The target is NADH dehydrogenase [ubiquinone] 1 alpha subcomplex subunit 2 from Protostomia.

Target sequence: MAANAAKALRFGPRLKELRIHLCQKTPASQGVREFIETHYVPVKQSNPNFPILIRECSDIQPRVWARYEFGQESSSSLSNLSKDEVMKVVTQMATA

Starting nanobody, numbered sequentially rather than by an antibody scheme: EVQLVESGGGLVQAGGSLRLSCVASGITIEDNIMAWYRQPPGNERDWVATIFEDYTFYADSVKGRFTVSRDNAKNTLYLQMNSLEPEDTATYYCWDNTDNIWGQGTLVTVSS

Here is the predicted structure of the unmutated complex.
């Protein structure tokens, strides 16, 4: 078991909800699909009571949304990002 | 025992610089997701910066002025703060995201 399998992302004190939309098939969502395959279980295990909503829809561009305290929200495109680039975006949004 | 201890806060004039340190003991912070937050007097805790591997992310209010870094040999996280403004006055906390450990905070006061 390598060091990269031993650690997962915890969500920061302000984050209330994380949503990820992707397409099952398109190349634009390939990195998001790989991110979910690799990281979803460790991340969920680190945040067992936290809502992480994954939605697969036909022909959509992949995107992540974050909802924070006091009704603040943000989102970011995940189109054509690699798995590691998706992890970077999610890390930034989850700790903000 | 596991803890994070911040230091380096103090009183500084606007335009000045400070470097904050966060020394970890009982854990290793290499490869951890680490972050800095700050709480201005009478306000909510705000995000400042996150470091993950070699990647760094900054709140818009501090981009170009603050730099987060770490020295794995010293097991220490740093926040270099340049061009300080009175609005940067706050207690600064370091957070080991991976282990979910917070430091006690260090106070920074920026006078005009």
């Amino acid at each position: 078991m390598a060091a990269n399998a031993a650690k997962a992302l915890r969500f920061g004190p302000r984050l209330k909800e994380l949503r990820i939309h992707l397409c099952q098939k398109t190349p634009a969502s390939q990195g998001v699909r790989e991110f979910i395959e690799t990281h979803y279980v460790p991340v969920k295990q680190s945040n067992p009571n936290f809502p992480i909503l994954i939605r697969e829809c036909s022909d959509i561009q992949p995107r992540v949304w974050a909802r924070y305290e006091f009704g603040q929200e943000s989102s970011s495109s995940l189109s054509n990002l690699s798995k590691d680039e998706v992890m970077k975006v999610v890390t930034q949004m989850a700790t903000a | 025992e596991v803890q994070l201890v911040e230091s380096g806060g103090g009183l500084v004039q606007a335009g000045g610089s400070l470097r904050l340190s966060c020394v970890a003991s009982g854990i290793t912070i290499e490869d951890n997701i680490m972050a800095w937050y700050r709480q201005p007097p009478g306000n909510e805790r705000d995000w400042v910066a996150t470091i993950f591997e070699d990647y760094t992310f900054y709140a818009d209010s501090v981009k170009g002025r603050f730099t987060v870094s770490r020295d794995n040999a010293k097991n220490t996280l740093y926040l270099q703060m340049n061009s300080l403004e009175p609005e940067d006055t706050a207690t600064y906390y370091c957070w080991d995201n991976t282990d979910n450990i917070w430091g006690q905070g260090t106070l920074v006061t920026v006078s005009s």

All structures and binding outcomes here were computed, not measured.

## Round 1: T50S

The binder's T50, in CDR2, packed against target T95 and hydrogen-bonded to it. The predicted verdict on T50S was a severely impaired binder. No reliable complex emerged. Serine keeps the hydroxyl, so the missing methyl probably mattered, either for packing or for orienting that hydroxyl.

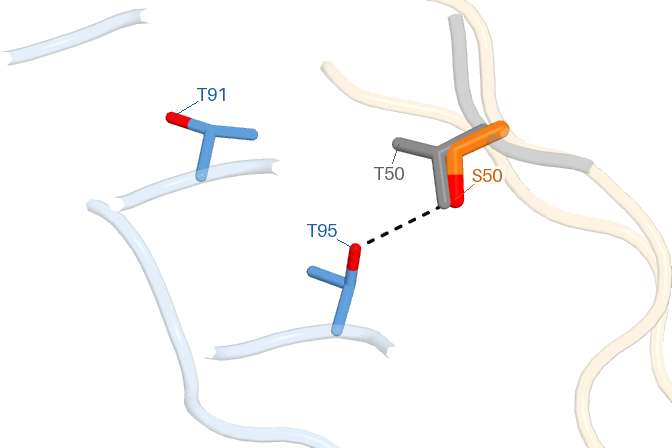
T50S near target T91 and T95, with the old side chain gray, the new one orange and target residues blue. Only one of the repeated predictions is pictured each time, with dashes for its possible hydrogen bonds; some don't hold up in repeat predictions, and the text doesn't count them.

## Round 2: I33H/N97S

In CDR1, I33 lay against target L9 and T91, while N97 in CDR3 packed on target R10 and made hydrogen bonds with it involving both backbones. Following I33H/N97S, the binder was expected to bind far less tightly. Its position on the target was uncertain. A polar ring at a hydrophobic contact or a shorter side chain beside R10 could each have been responsible.

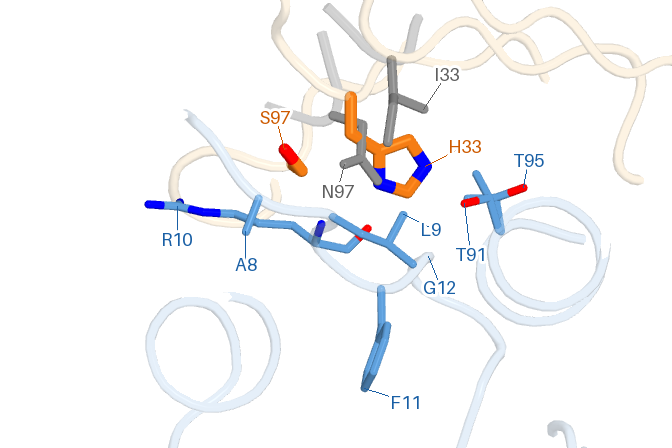
I33H/N97S with target A8 to G12, T91 and T95.

## Round 3: F57I/T98S

F57 in CDR2 rested on target K88 and Q92, and the backbone of T98 in CDR3 hydrogen-bonded to target R10. Introducing F57I/T98S decreased predicted affinity. I57 kept the same partners, but S98 only grazed the target, and packing on target T95 passed from the binder's T50 to its W95. Either the lost ring or the lost hydrogen bond may have been costly.

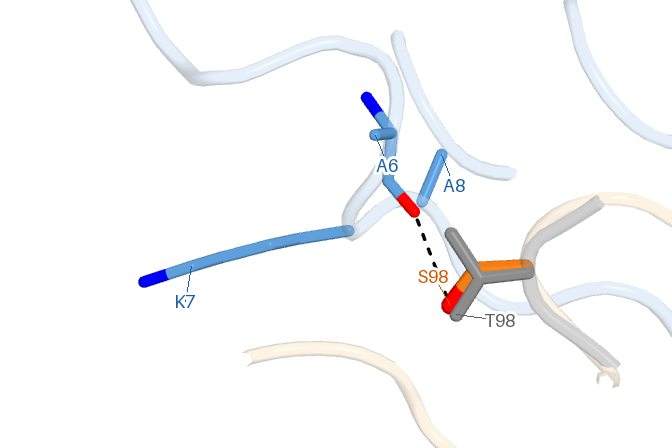
T98S beside target A6, K7 and A8.

## Round 4: Y55T

The CDR2 residue Y55 packed against target K88. Y55T made the nanobody a stronger binder in the prediction. T55 hydrogen-bonded to K88, although T50 stopped packing on target T95. A short hydroxyl side chain apparently suited the lysine better than a bulky ring. This variant became the parent sequence.

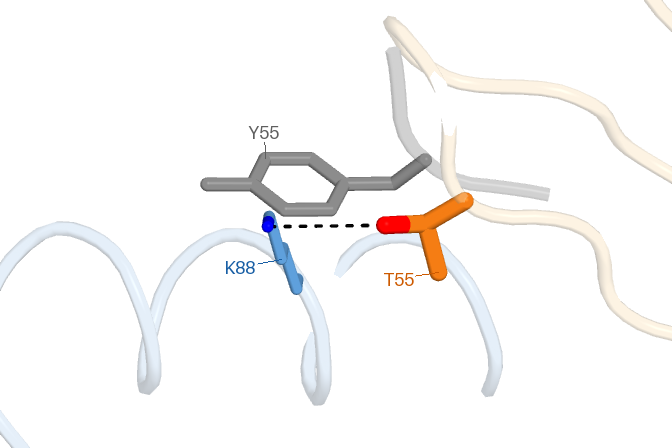
Y55T beside target K88.

## Round 5: F57L/T98Q

In the new parent, F57 still touched target K88 and Q92, and T98 lay against target K7. The F57L/T98Q variant was predicted to be much impaired. Q98 gained a hydrogen bond to the K7 backbone, but L57 traded K88 for target T91. The binder also lost the T55 bond to K88, I33 packing on T91 and F52 packing on target M87. These losses along the target's helix may have outweighed the gains, though neither substitution was tested alone.

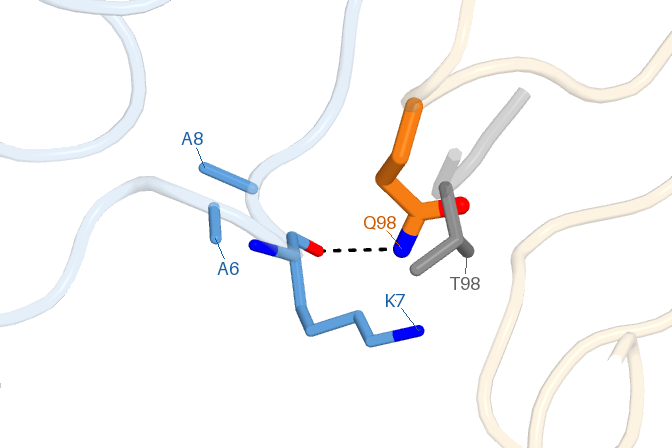
T98Q beside target A6, K7 and A8.

## Round 6: N97R

N97 held target R10 through packing and hydrogen bonds. With N97R, modelled binding was far weaker. No dependable pose was found. A long, positive side chain would plausibly crowd this site and repel the target's arginine.

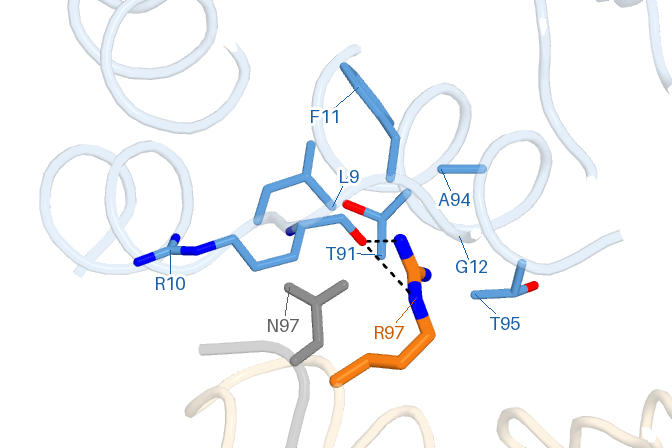
N97R with target L9 to G12, T91, A94 and T95.

## Round 7: T55F

T55 was hydrogen-bonded to target K88. Introducing T55F lowered the computed affinity. F55 packed on the lysine but could not form that bond, and contact with target K7 passed from T98 to F52. As in round 4, the small polar residue seemed the better partner for K88.

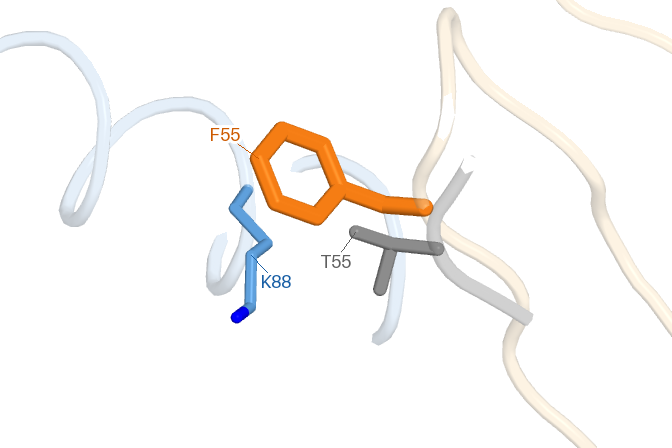
T55F beside target K88.

## Round 8: I33P

In this parent, I33 packed against target T91. I33P left a much weaker predicted binder. The proline hardly reached the target, F52 came off target K88, and T98 came off target K7. Proline probably removed useful hydrophobic bulk and may also have strained the CDR1 backbone.

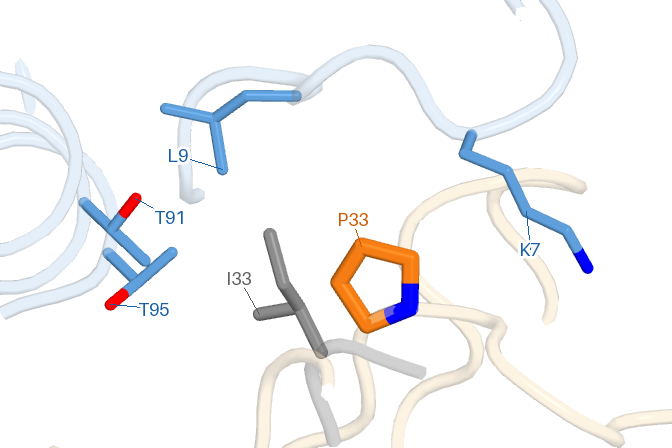
I33P with target K7, L9, T91 and T95.

## Round 9: F52L

F52 in CDR2 sat against target M87, K88 and T91. The predicted verdict on F52L was an improved binder. L52 kept those partners and T50 regained its packing on target T95, while T98 lost contact with target K7. Leucine may have fitted the helix more comfortably than the rigid ring while still reaching across it. F52L joined Y55T in the parent sequence.

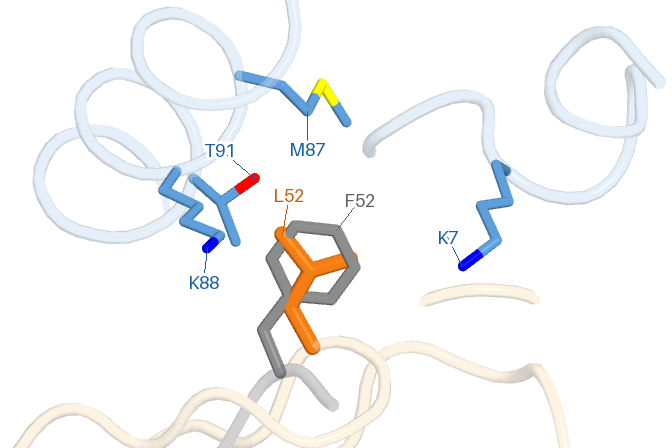
F52L with target K7, M87, K88 and T91.

## Round 10: N100S

The CDR3 residue N100 packed on target R10. Following N100S, the binder was expected to bind less tightly. S100 still touched R10, and W95 and T98 picked up target T95 and K7 respectively, but L52 lost target M87. The contacts gave no clear explanation, though serine may have covered the arginine less well.

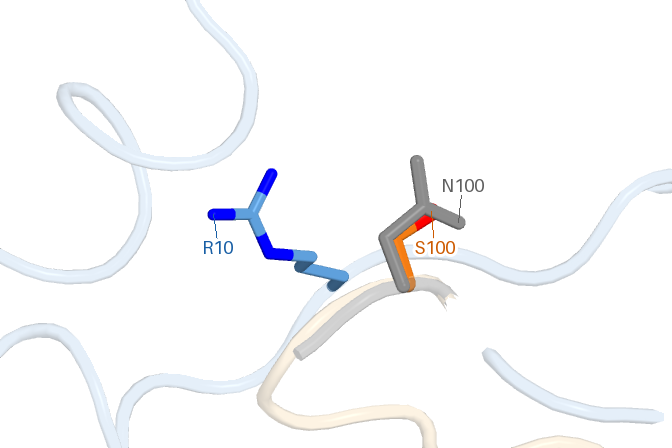
N100S beside target R10.

## Round 11: L52V/T55D

L52 spanned target M87, K88 and T91, and T55 both packed on and hydrogen-bonded to K88. Introducing L52V/T55D sharply decreased predicted affinity. D55 and the binder's E53 formed salt bridges with K88, but V52 reached only T91. F57 also lost K88, and T50 lost its packing on target T95. The new charge pairs apparently could not offset the thinner packing, although the substitutions' separate effects remained unknown.

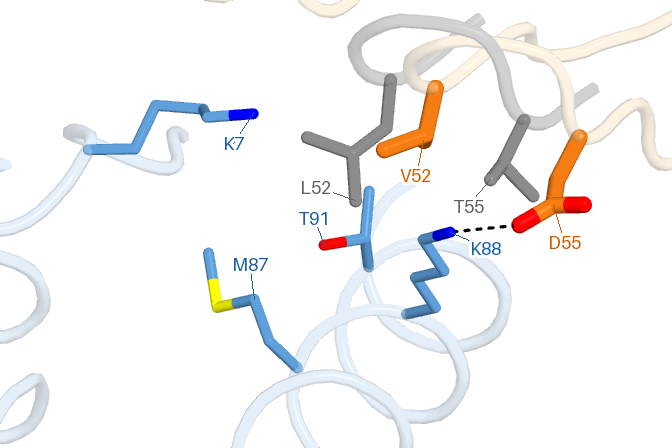
L52V/T55D with target K7, M87, K88 and T91.

## Round 12: F57H

F57 lay across target K88 and Q92. F57H made the nanobody a far weaker binder in the model. H57 retained only Q92. The smaller, more polar ring was probably a poor match for the aliphatic stem of K88.

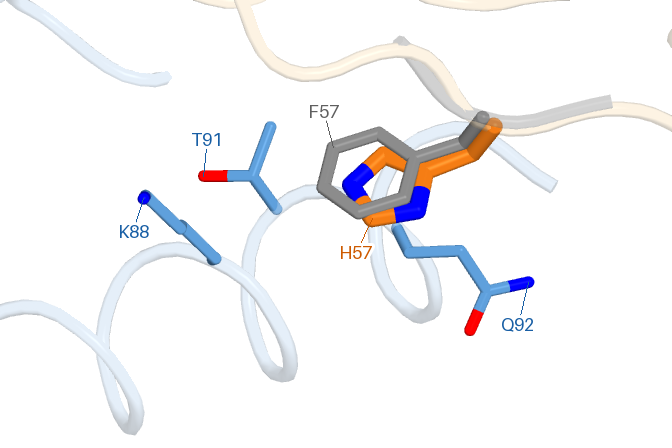
F57H with target K88, T91 and Q92.

## Round 13: N97F

N97 was still packed against and hydrogen-bonded to target R10. The N97F variant was predicted to be severely impaired. F97 touched target L9, R10, A94 and T95, but the hydrogen bonds disappeared and the binder shifted. Framework residues Y37 and W47 lost their packing on target P13 and T95 respectively. Together with round 6, this suggested a site suited to a compact polar residue.

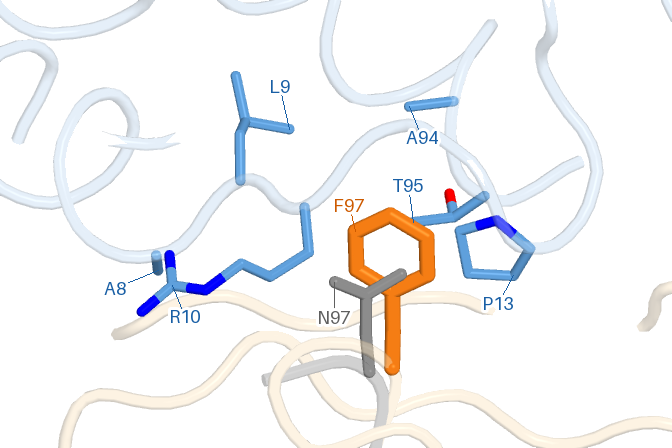
N97F, with the old binder laid onto the new pose, near target A8, L9, R10, P13, A94 and T95.

## Round 14: T98N/N100D

T98 now only brushed target R10, while N100 packed against it. Following T98N/N100D, the binder was expected to bind more tightly. N98 packed on target K7 and hydrogen-bonded to the backbone of target A8. D100 formed a salt bridge with R10 and the binder's D99 formed one with K7, although N97 lost the bond from its own backbone to R10. CDR3 appeared to complement this basic stretch better, and both substitutions entered the parent sequence.

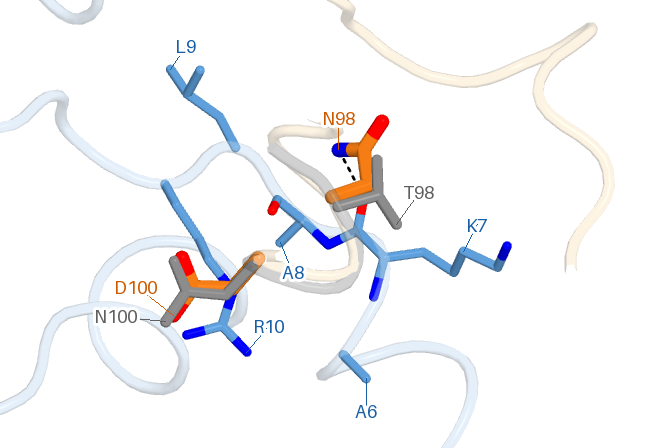
T98N/N100D with target A6 to R10.

## Round 15: D100E

D100 packed on target R10 and formed a salt bridge with it. Introducing D100E greatly reduced computed affinity. E100 kept both interactions, but N98 lost its bond to target A8, W95 came off R10, and W47 gave up target T95 to W95. The extra methylene probably disturbed neighbouring contacts, so matching the charge was not enough.

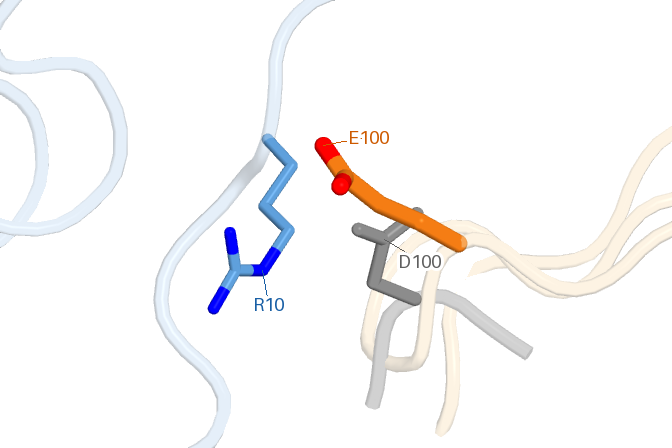
D100E beside target R10.

## Round 16: F57Y/D100G

F57 packed on target K88 and Q92, and D100 paired with target R10. F57Y/D100G left a much weaker predicted binder. Y57 added packing on target T91 and a hydrogen bond to the K88 backbone, and N97 recovered its backbone bond to R10. However, G100 scarcely touched R10, and D99 lost its salt bridge with target K7. Glycine may have loosened CDR3, but a cost from the tyrosine could not be excluded.

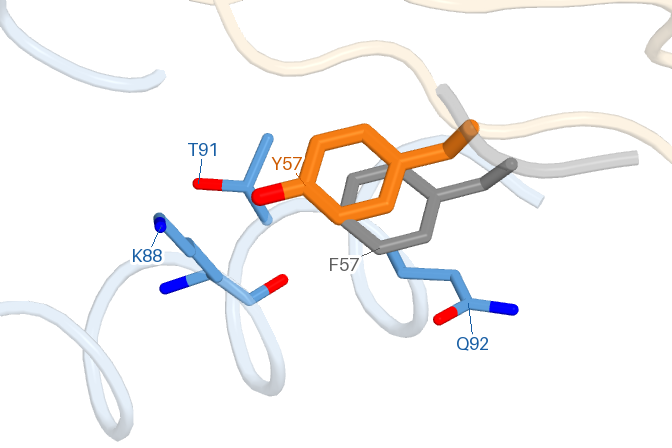
F57Y with target K88, T91 and Q92.

## Round 17: D99I

D99 formed a salt bridge with target K7. The predicted verdict on D99I was an impaired binder. I99 made only glancing contact with target R10. The likely cost was a lost charge pair with no hydrophobic packing to replace it.

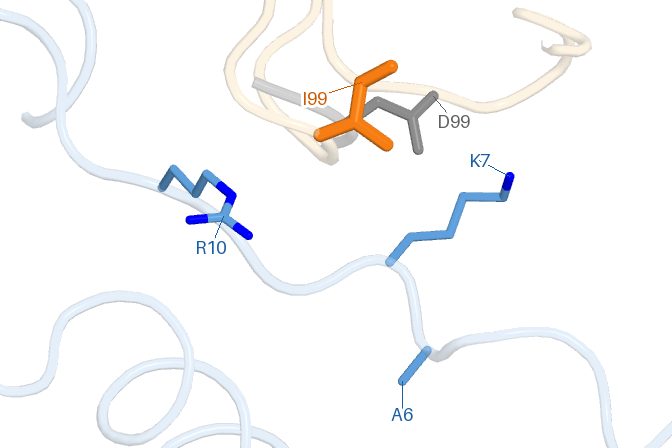
D99I with target A6, K7 and R10.

## Round 18: D100N

D100 had both packing and a salt bridge with target R10. Following D100N, the binder was expected to bind about as tightly as the parent sequence, which was retained. N100 kept the packing without the salt bridge. Size and shape thus seemed to matter more than charge here, and the gain in round 14 probably came mainly from T98N.

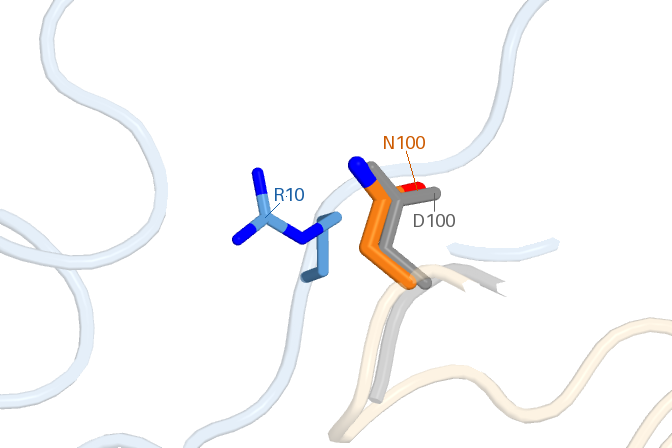
D100N beside target R10.

## Round 19: T55F/N98T

T55 packed on and hydrogen-bonded to target K88, while N98 touched target K7 and bonded to the backbone of target A8. Introducing T55F/N98T decreased predicted affinity. F55 kept only the packing, T98 made little contact, and the D99 salt bridge with K7 vanished, though N97 regained its backbone bond to target R10. Both substitutions removed polar contacts, but T55F had already been unfavourable alone, so the share due to N98T was unclear.

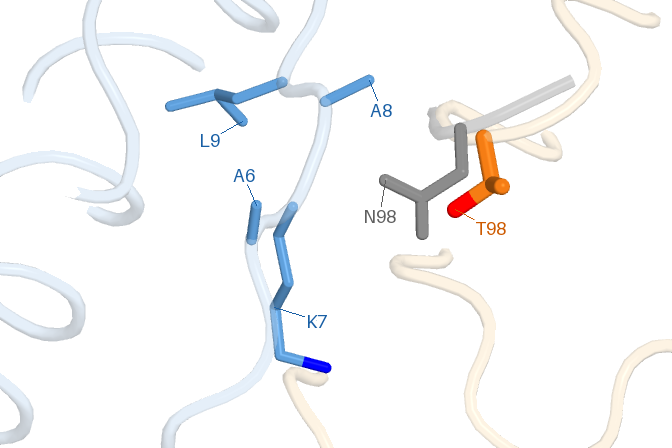
N98T with target A6 to L9.

## What the predictions favored

The best design came from round 14 and carried F52L/Y55T/T98N/N100D. It had a confidently modelled interface and was predicted to bind far more strongly than the starting nanobody.

Its sequence was: EVQLVESGGGLVQAGGSLRLSCVASGITIEDNIMAWYRQPPGNERDWVATILEDTTFYADSVKGRFTVSRDNAKNTLYLQMNSLEPEDTATYYCWDNNDDIWGQGTLVTVSS

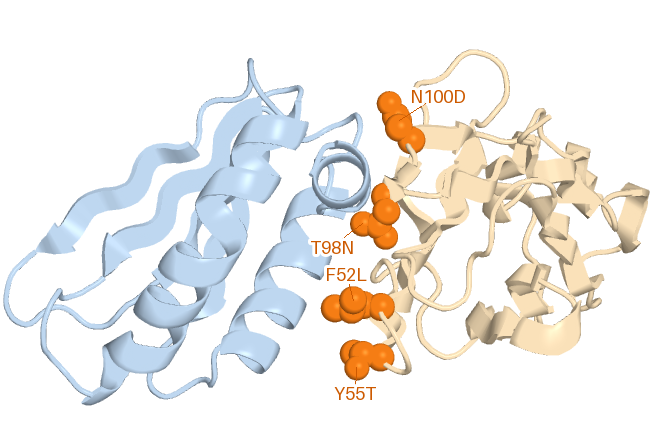
The whole final complex, with the target pale blue, the binder pale orange and side chains that differ from the start as orange spheres.

Along the target helix from M87 to T95, the predictions favored closely fitted packing with well-placed hydroxyls. The binder used I33 against T91 and nearby L9, threonine at 50 against T95, leucine at 52 across M87, K88 and T91, and threonine at 55 to bond with K88. Phenylalanine at 57 was never bettered, although only histidine was tried there alone.

Along the target's K7 to R10 stretch, the predictions favored compact polar or acidic residues in CDR3: asparagine at 97 and 98, aspartate at 99, and aspartate or asparagine at 100. The binder's Y37, E44, W47, W95 and W102 completed the interface around target R10, G12, P13, F70, T95 and A96, but were never varied.

The substitutions to avoid, by these predictions, were proline at 33, serine at 50, aromatics at 55, histidine at 57, bulky residues at 97, isoleucine at 99, and serine or glutamate at 100. New hydrogen bonds and salt bridges did not rescue variants that lost the surrounding fit.